Researcher: The target is a cyclic nucleotide-binding domain-containing protein from Prevotellaceae.

Target sequence: MLNLYEKLQASPLFNGLTSDNLTQIIGQTRFSFSKYEPHQIIKKEGDACRELTLLINGTLTRKTAADDRSYSVEETEEAPYVMQPERFFGLTQSYSSDFTAMTVCDTLSISKDDVMRLSDEFIIFRLNLVGIVSTVAQKAQRNAWRTFKDDTHGRIIGFLRSHVMKPSGPKTVRIKMTRLASETGESRLKISEELNRLQDNGLLSFSRGIITIPSFEKLMRES

Starting minibinder: MTREDAERVMRLAIAYSEYAVAVFPSKGNKIQVRVGPVKDPAVARRLRRDFPPDKYNLIIPGQ

Co-folded model of the target and the binder:
Amino acid sequence: MLNLYEKLQASPLFNGLTSDNLTQIIGQTRFSFSKYEPHQIIKKEGDACRELTLLINGTLTRKTAADDRSYSVEETEEAPYVMQPERFFGLTQSYSSDFTAMTVCDTLSISKDDVMRLSDEFIIFRLNLVGIVSTVAQKAQRNAWRTFKDDTHGRIIGFLRSHVMKPSGPKTVRIKMTRLASETGESRLKISEELNRLQDNGLLSFSRGIITIPSFEKLMRES
Amino acid sequence: MTREDAERVMRLAIAYSEYAVAVFPSKGNKIQVRVGPVKDPAVARRLRRDFPPDKYNLIIPGQ
């Protein structure tokens, strides 16, 4: 890590804070650092969000499962990345996804009390935090009102789009074809035919209940 | 604390992050650093060299 100050200032939480601001913050804030090797769990669904955690180095996998656990979507996130800031406040203050190191990962964590104190003292930090949470809310609302063509292709694309947090990058979807058919309102035959067409076009591969999408943005663009 | 001291302690905290480093707010003229369990004596010696007592209060459990 060549210059931690520059990395922090590039991150969503600390963007716009000066080096003098950061030095003051470090002098009055407890920072906890942890390192994770590939495949190590960083946070599990249901873990309490007692600290605000920032991925400062590396790439992690975020896995989100359906309420009944019958299917899941995995996505990657690269540093800098704030881990579920929308779960830090509100009625449900627990992680809604599993977070696992894909590469060596370094994290930086700040307690809730210190986050609140920083928000009181540094208006830029407060605006950054409000902006990050507001953006999550805005994306969720737009996703809820997004429409797709009412054919087999559109129903599959709509299902996939509604279950990703980031509309880009690689995705791995673990779902039985019977469940995908049920969720889309299509027959298994129509689902299989369309997945084969998408695979033949190089947009995804599927086998044994796993759909692998190398580039979600390419899938969406060609849909 | 100076910018140089802040940058140094944060860089070192990441370098040793496999031992779950916590950097605490300055008290007086010293920076508090708590490290998780360290079994390898060579690592403990490197930590004491990197966090000398003139500027740091280094805490290694079991030491």
């Amino acid at each position: 890590m060549l210059n931690l100050y520059e990395k922090l200032q590039a991150s969503p939480l600390f963007n716009g804070l000066t080096s003098d601001n950061l030095t003051q913050i470090i002098g009055q804030t407890r920072f906890s650092f942890s390192k994770y090797e590939p495949h190590q769990i960083i946070k599990k669904e249901g873990d309490a969000c007692r600290e605000l955690t920032l991925l400062i180095n590396g790439t992690l996998t975020r896995k989100t499962a359906a309420d009944d656990r019958s299917y899941s979507v995995e996505e990657t996130e690269e540093a800098p990345y704030v881990m579920q800031p929308e779960r830090f406040f509100g009625l449900t203050q627990s992680y809604s996804s599993d977070f696992t190191a894909m590469t060596v990962c370094d994290t930086l964590s700040i307690s809730k009390d210190d986050v609140m104190r920083l928000s009181d003292e540094f208006i830029i930090f407060r605006l950054n935090l409000v902006g990050i949470v507001s953006t999550v809310a805005q994306k969720a609302q737009r996703n809820a009102w997004r429409t797709f063509k009412d054919d087999t292709h559109g129903r599959i694309i709509g299902f996939l789009r509604s279950h990703v947090m980031k509309p880009s990058g690689p995705k791995t979807v673990r779902i039985k074809m019977t469940r995908l058919a049920s969720e889309t309102g299509e027959s298994r035959l129509k689902i299989s035919e369309e997945l084969n067409r998408l695979q033949d076009n190089g947009l995804l591969s599927f086998s044994r209940g796993i759909i692998t999408i190398p580039s979600f943005e390419k899938l969406m663009r060609e849909s | 604390m100076t910018r140089e001291d802040a940058e140094r302690v944060m860089r070192l905290a990441i370098a040793y992050s496999e031992y779950a480093v916590a950097v605490f707010p300055s008290k007086g003229n010293k920076i508090q650093v708590r490290v998780g369990p360290v079994k390898d004596p060579a690592v403990a010696r490197r930590l004491r060299r990197d966090f000398p007592p003139d500027k740091y209060n280094l805490i290694i459990p079991g030491q």

Modeller: Each effect rests on a prediction model's assessment of the interface, so structures and outcomes alike are computed, not measured.

Researcher: What does the binder mutation R11E do?

Modeller: Predicted affinity is higher, and this variant becomes the current lead. Position 11, in the binder's first helix, only grazes the target's Leu4 as either arginine or glutamate. The charge reversal may matter, but the contacts don't explain the gain.

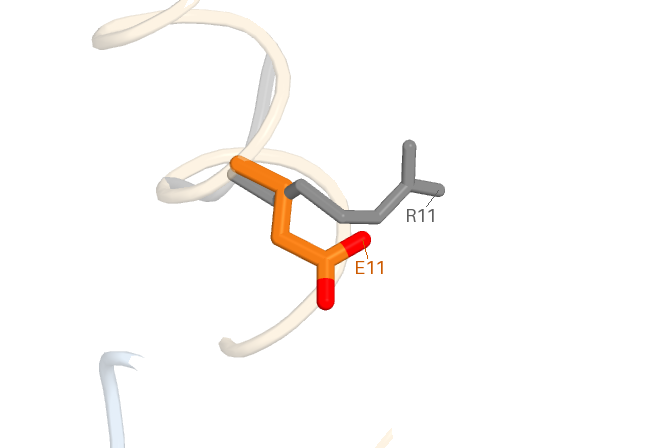
R11E, with the old side chain gray and the new one orange; target residues, blue in close-ups, are too distant to appear here. These views use one predicted model apiece and draw its polar contacts as dashes; only those that persist from model to model count as bonds in the text.

Researcher: And R3F, in the same helix?

Modeller: It is predicted to bind far more weakly, so Arg3 stays. The arginine lies against the target's Tyr5, forms a salt bridge with Glu6 and hydrogen-bonds to Ser19. Phenylalanine can make neither polar interaction, a plausible cause, though the variant has no reliable modelled pose to inspect.

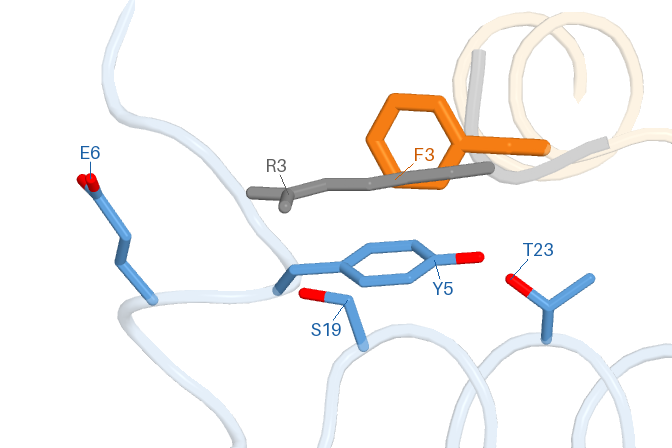
R3F beside the target's Tyr5, Glu6, Ser19 and Thr23.

Researcher: What happens with M10G?

Modeller: Predicted affinity is much lower. The binder's Met10 reaches from the helix into a hydrophobic patch formed by the target's Leu4, Ile26, Phe31 and Phe33. Glycine keeps only a faint contact with Leu4, probably leaving the patch unfilled. Methionine is retained.

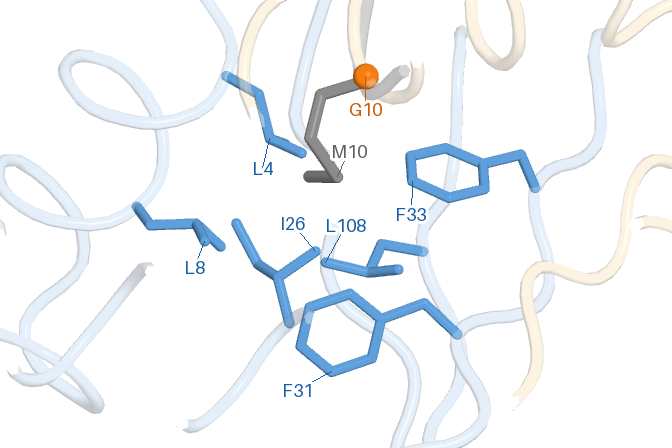
M10G among target residues including Leu4, Ile26, Phe31 and Phe33.

Researcher: How about I14R, a helical turn along?

Modeller: That is a far poorer predicted binder and is dropped. The binder's Ile14 rests against the target's Leu4, Phe33, Ile56 and Asp106. The arginine variant cannot be placed with confidence, but a long, charged side chain presumably suits this largely nonpolar site badly, despite the nearby aspartate.

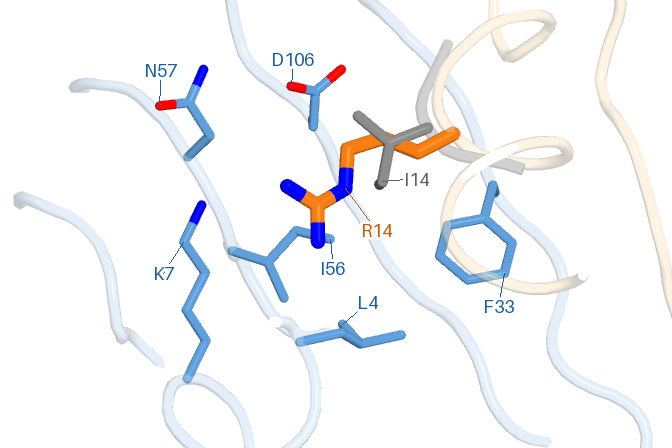
I14R with target neighbours including Leu4, Phe33, Ile56 and Asp106.

Researcher: What does A6W give?

Modeller: It is computed to be unfavorable, and the current lead stands. Ala6, on the binder's helix, sits against the target's Tyr5 and Ile26. Tryptophan also reaches Gly27, but the binder's Met1 loses its contacts with Ile26 and Gly27, and its Ser26 loses a backbone hydrogen bond to Gly27. The large ring seems to displace its neighbours.

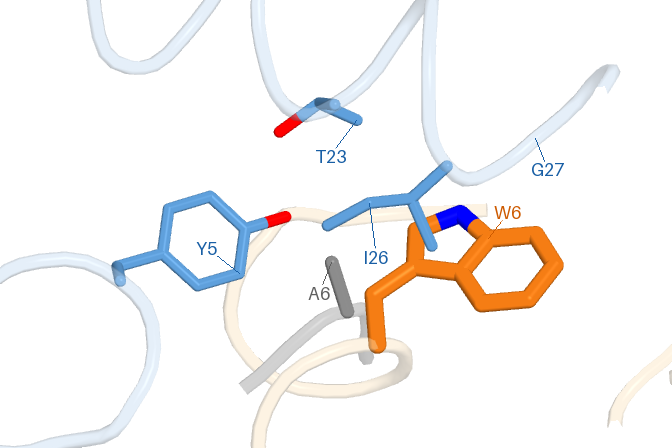
A6W beside the target's Tyr5, Thr23, Ile26 and Gly27.

Researcher: And S17A, in the loop after the helix?

Modeller: Predicted affinity is about the same, so serine stays. Alanine gives up a hydrogen bond to the target's Asp106, but keeps the contacts with Phe33, Ser34 and Lys35, including the backbone hydrogen bond to Lys35. The hydroxyl apparently contributes little overall.

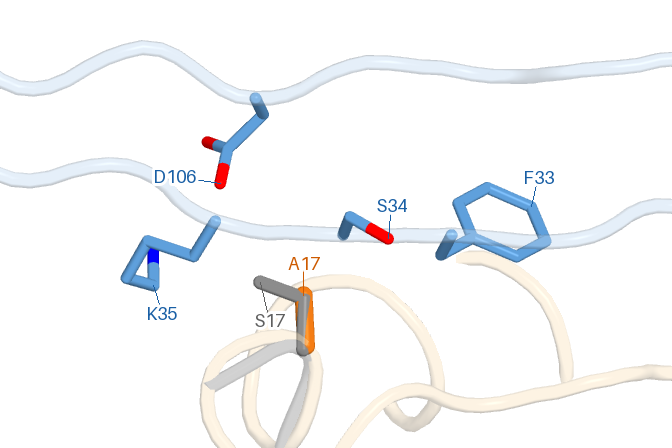
S17A near the target's Phe33, Ser34, Lys35 and Asp106.

Researcher: Back at position 6, how does A6L fare?

Modeller: It is predicted to bind much more weakly, and Ala6 remains. No dependable pose emerges to compare with alanine's fit against the target's Tyr5 and Ile26. Space is probably tight there, although size alone can't explain why leucine does worse than the larger tryptophan.

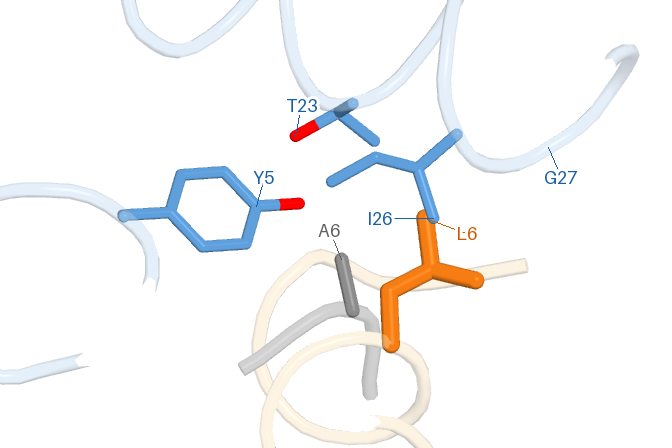
A6L with the target's Tyr5, Thr23, Ile26 and Gly27.

Researcher: What about A13G?

Modeller: Predicted affinity is much higher, making R11E/A13G the current lead. The binder's Ala13 leans on the target's Phe33, whereas glycine hardly reaches it. Along the helix, Ala6 gains contact with the target's Thr23, Met10 with Leu108 and Glu11 with Asn3, while Ile14 parts from Phe33. Glycine usually destabilizes helices, but removing the methyl group may let this one settle better against the target.

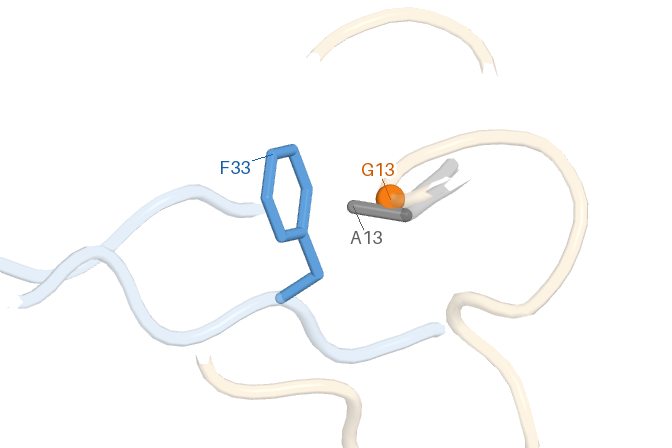
A13G next to the target's Phe33.

Researcher: How does S17N compare with that lead?

Modeller: It is a poorer predicted binder and isn't kept. Asparagine still hydrogen-bonds to the target's Asp106, but a bond to the backbone of Ser34 replaces the backbone pairing with Lys35. The binder's Glu18 also loses contact with Lys35. Since serine and alanine both preserve that pairing, it may matter more than the side-chain bond.

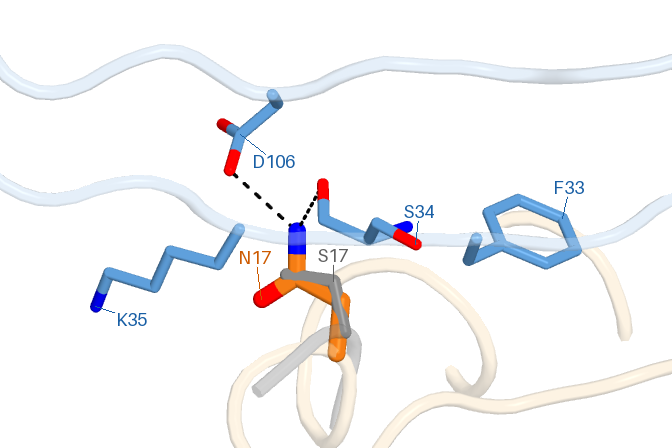
S17N alongside the target's Phe33, Ser34, Lys35 and Asp106.

Researcher: What comes of P25S?

Modeller: Predicted affinity is lower, so proline stays. In the loop after the binder's first strand, Pro25 lies against the target's Gln28 and Thr29. Serine contacts Gly27 instead, and the salt bridge from the binder's Arg3 to the target's Glu6 disappears. Proline's rigid ring may help hold the binder in position.

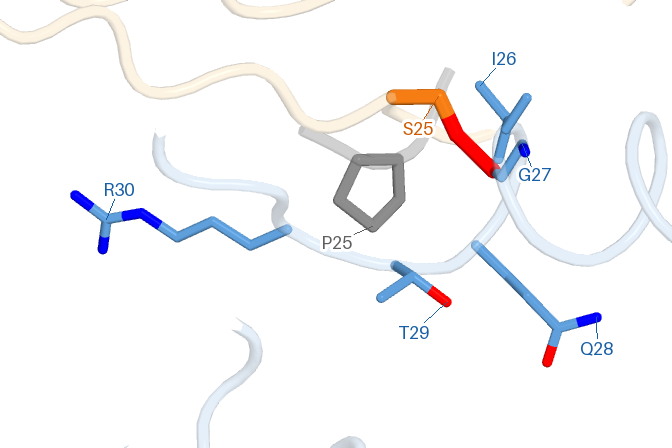
P25S beside the target's stretch from Ile26 to Arg30.

Researcher: And the step with R3Y?

Modeller: It is computed to be strongly unfavorable and is set aside. Tyrosine touches the target's Tyr5 and Ser19, but lacks arginine's salt bridge to Glu6 and hydrogen bond to Ser19. The binder's Glu11 also loses its contact with the target's Asn3 and a hydrogen bond that it makes to the Leu4 backbone in the current lead. Aromatic packing seems a poor substitute.

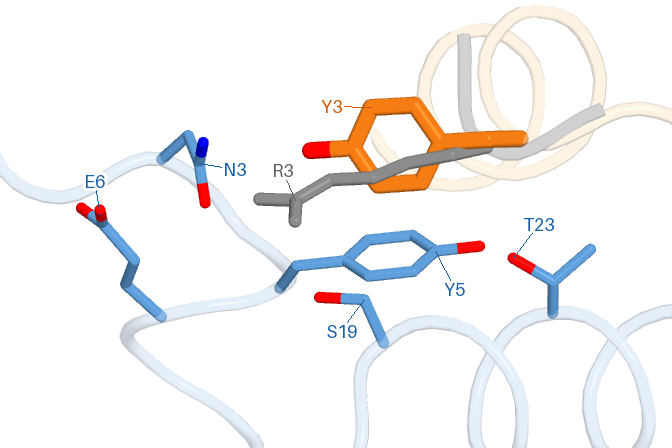
R3Y among target residues including Tyr5, Glu6 and Ser19.

Researcher: What does R3H do?

Modeller: Predicted affinity is again far lower, leaving Arg3 in place. Histidine contacts the target's Tyr5 and Ser19 and hydrogen-bonds to Thr23, yet the salt bridge and the same Glu11 contacts are lost. Histidine is shorter and mostly neutral, so all three replacements suggest a need for arginine's reach and positive charge.

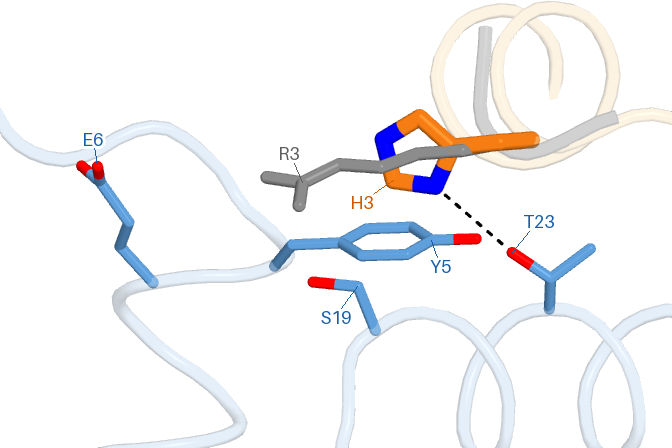
R3H with the target's Tyr5, Glu6, Ser19 and Thr23.

Researcher: How does M10F turn out?

Modeller: It is a much poorer predicted binder, so Met10 stays. Phenylalanine keeps methionine's contacts with the target's Leu4, Ile26, Phe33 and Leu108 and adds Leu8 and Phe31. However, the binder's Arg3 loses its salt bridge, and Glu11 leaves the target's Asn3. A rigid ring may shift the helix where flexible methionine adapts.

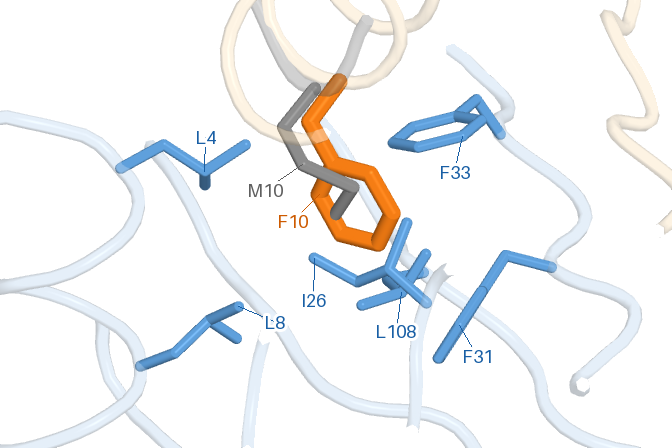
M10F amid the target's Leu4, Leu8, Ile26, Phe31, Phe33 and Leu108.

Researcher: What about A22E, in the binder's first strand?

Modeller: It is predicted to bind more tightly and joins the current lead. Alanine only skims the target's Arg30, Phe31 and Ser32. Glutamate forms a salt bridge with Arg30 and both rests against and hydrogen-bonds to Ser32. Its length and negative charge probably engage polar partners that alanine leaves unused.

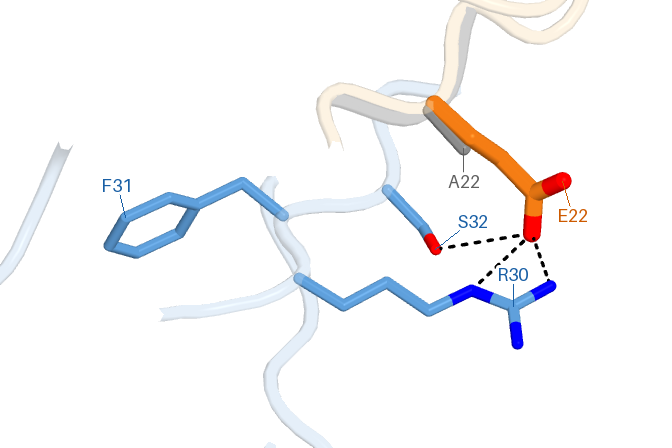
A22E beside the target's Arg30, Phe31 and Ser32.

Researcher: And M1T, at the binder's N-terminus?

Modeller: That mutation is computed to be unfavorable and isn't carried forward. Met1 covers the target's Ile26 and Gly27, while threonine just brushes Thr23 and Gly27. The binder's Arg3 and Ala6 both lose contact with the target's Tyr5, and the Arg3 salt bridge breaks. The longer, nonpolar methionine may anchor this end of the helix.

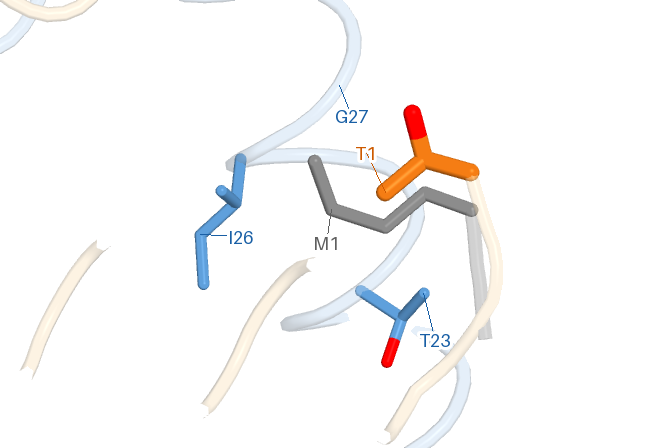
M1T near the target's Thr23, Ile26 and Gly27.

Researcher: What is the effect of M10W?

Modeller: Predicted affinity is lower, and the current lead stands. Like phenylalanine, tryptophan adds the target's Leu8 and Phe31 to methionine's contacts while the binder's Arg3 loses its salt bridge. Its Ala6 also leaves the target's Tyr5. Extra packing here again appears to cost interactions elsewhere, though the contacts don't show why the larger ring's penalty is milder.

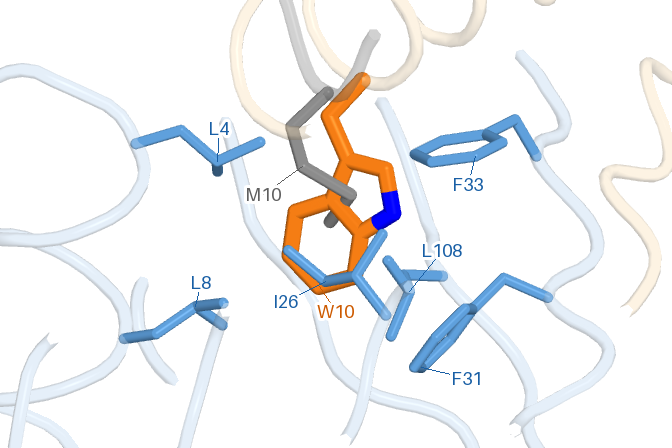
M10W with the target's Leu4, Leu8, Ile26, Phe31, Phe33 and Leu108.

Researcher: Which design is best overall?

Modeller: The R11E/A13G/A22E variant, which is predicted to bind far more tightly than the starting design.

Final sequence: MTREDAERVMELGIAYSEYAVEVFPSKGNKIQVRVGPVKDPAVARRLRRDFPPDKYNLIIPGQ

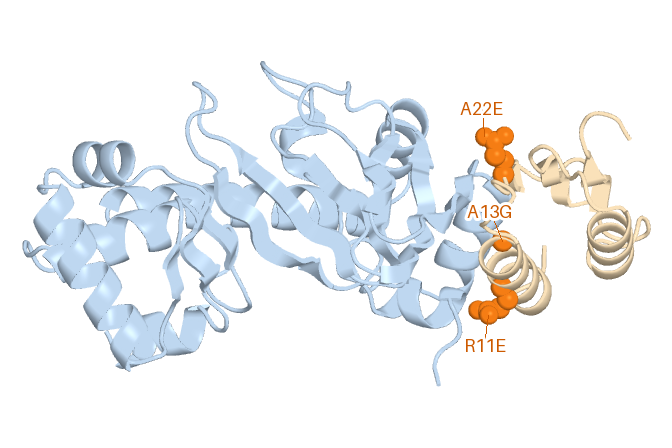
The final complex, with the target pale blue, the binder pale orange and the R11E/A13G/A22E changes as orange spheres.

Researcher: So what does this target want from a binder?

Modeller: The predictions favor a helix that covers the target's hydrophobic surface with flexible Met10 and nonpolar Ile14, with Met1 just ahead of it. They favor small residues at 6 and 13, alanine and glycine respectively. Alongside, the binder's residues 17, 21, 23 and 26 make backbone hydrogen bonds with the target's Lys35, Phe33, Phe31 and Gly27. Serine or alanine serves at 17, and proline is preferred to serine at 25.

They also favor complementary charges, with the binder's Arg3 meeting the target's Glu6 and its Glu22 meeting Arg30. Glutamate is preferred to arginine at 11, for less clear reasons. They argue against aromatic residues or histidine at 3, bulk at 6, glycine or aromatic rings at 10, arginine at 14, asparagine at 17 and threonine at 1.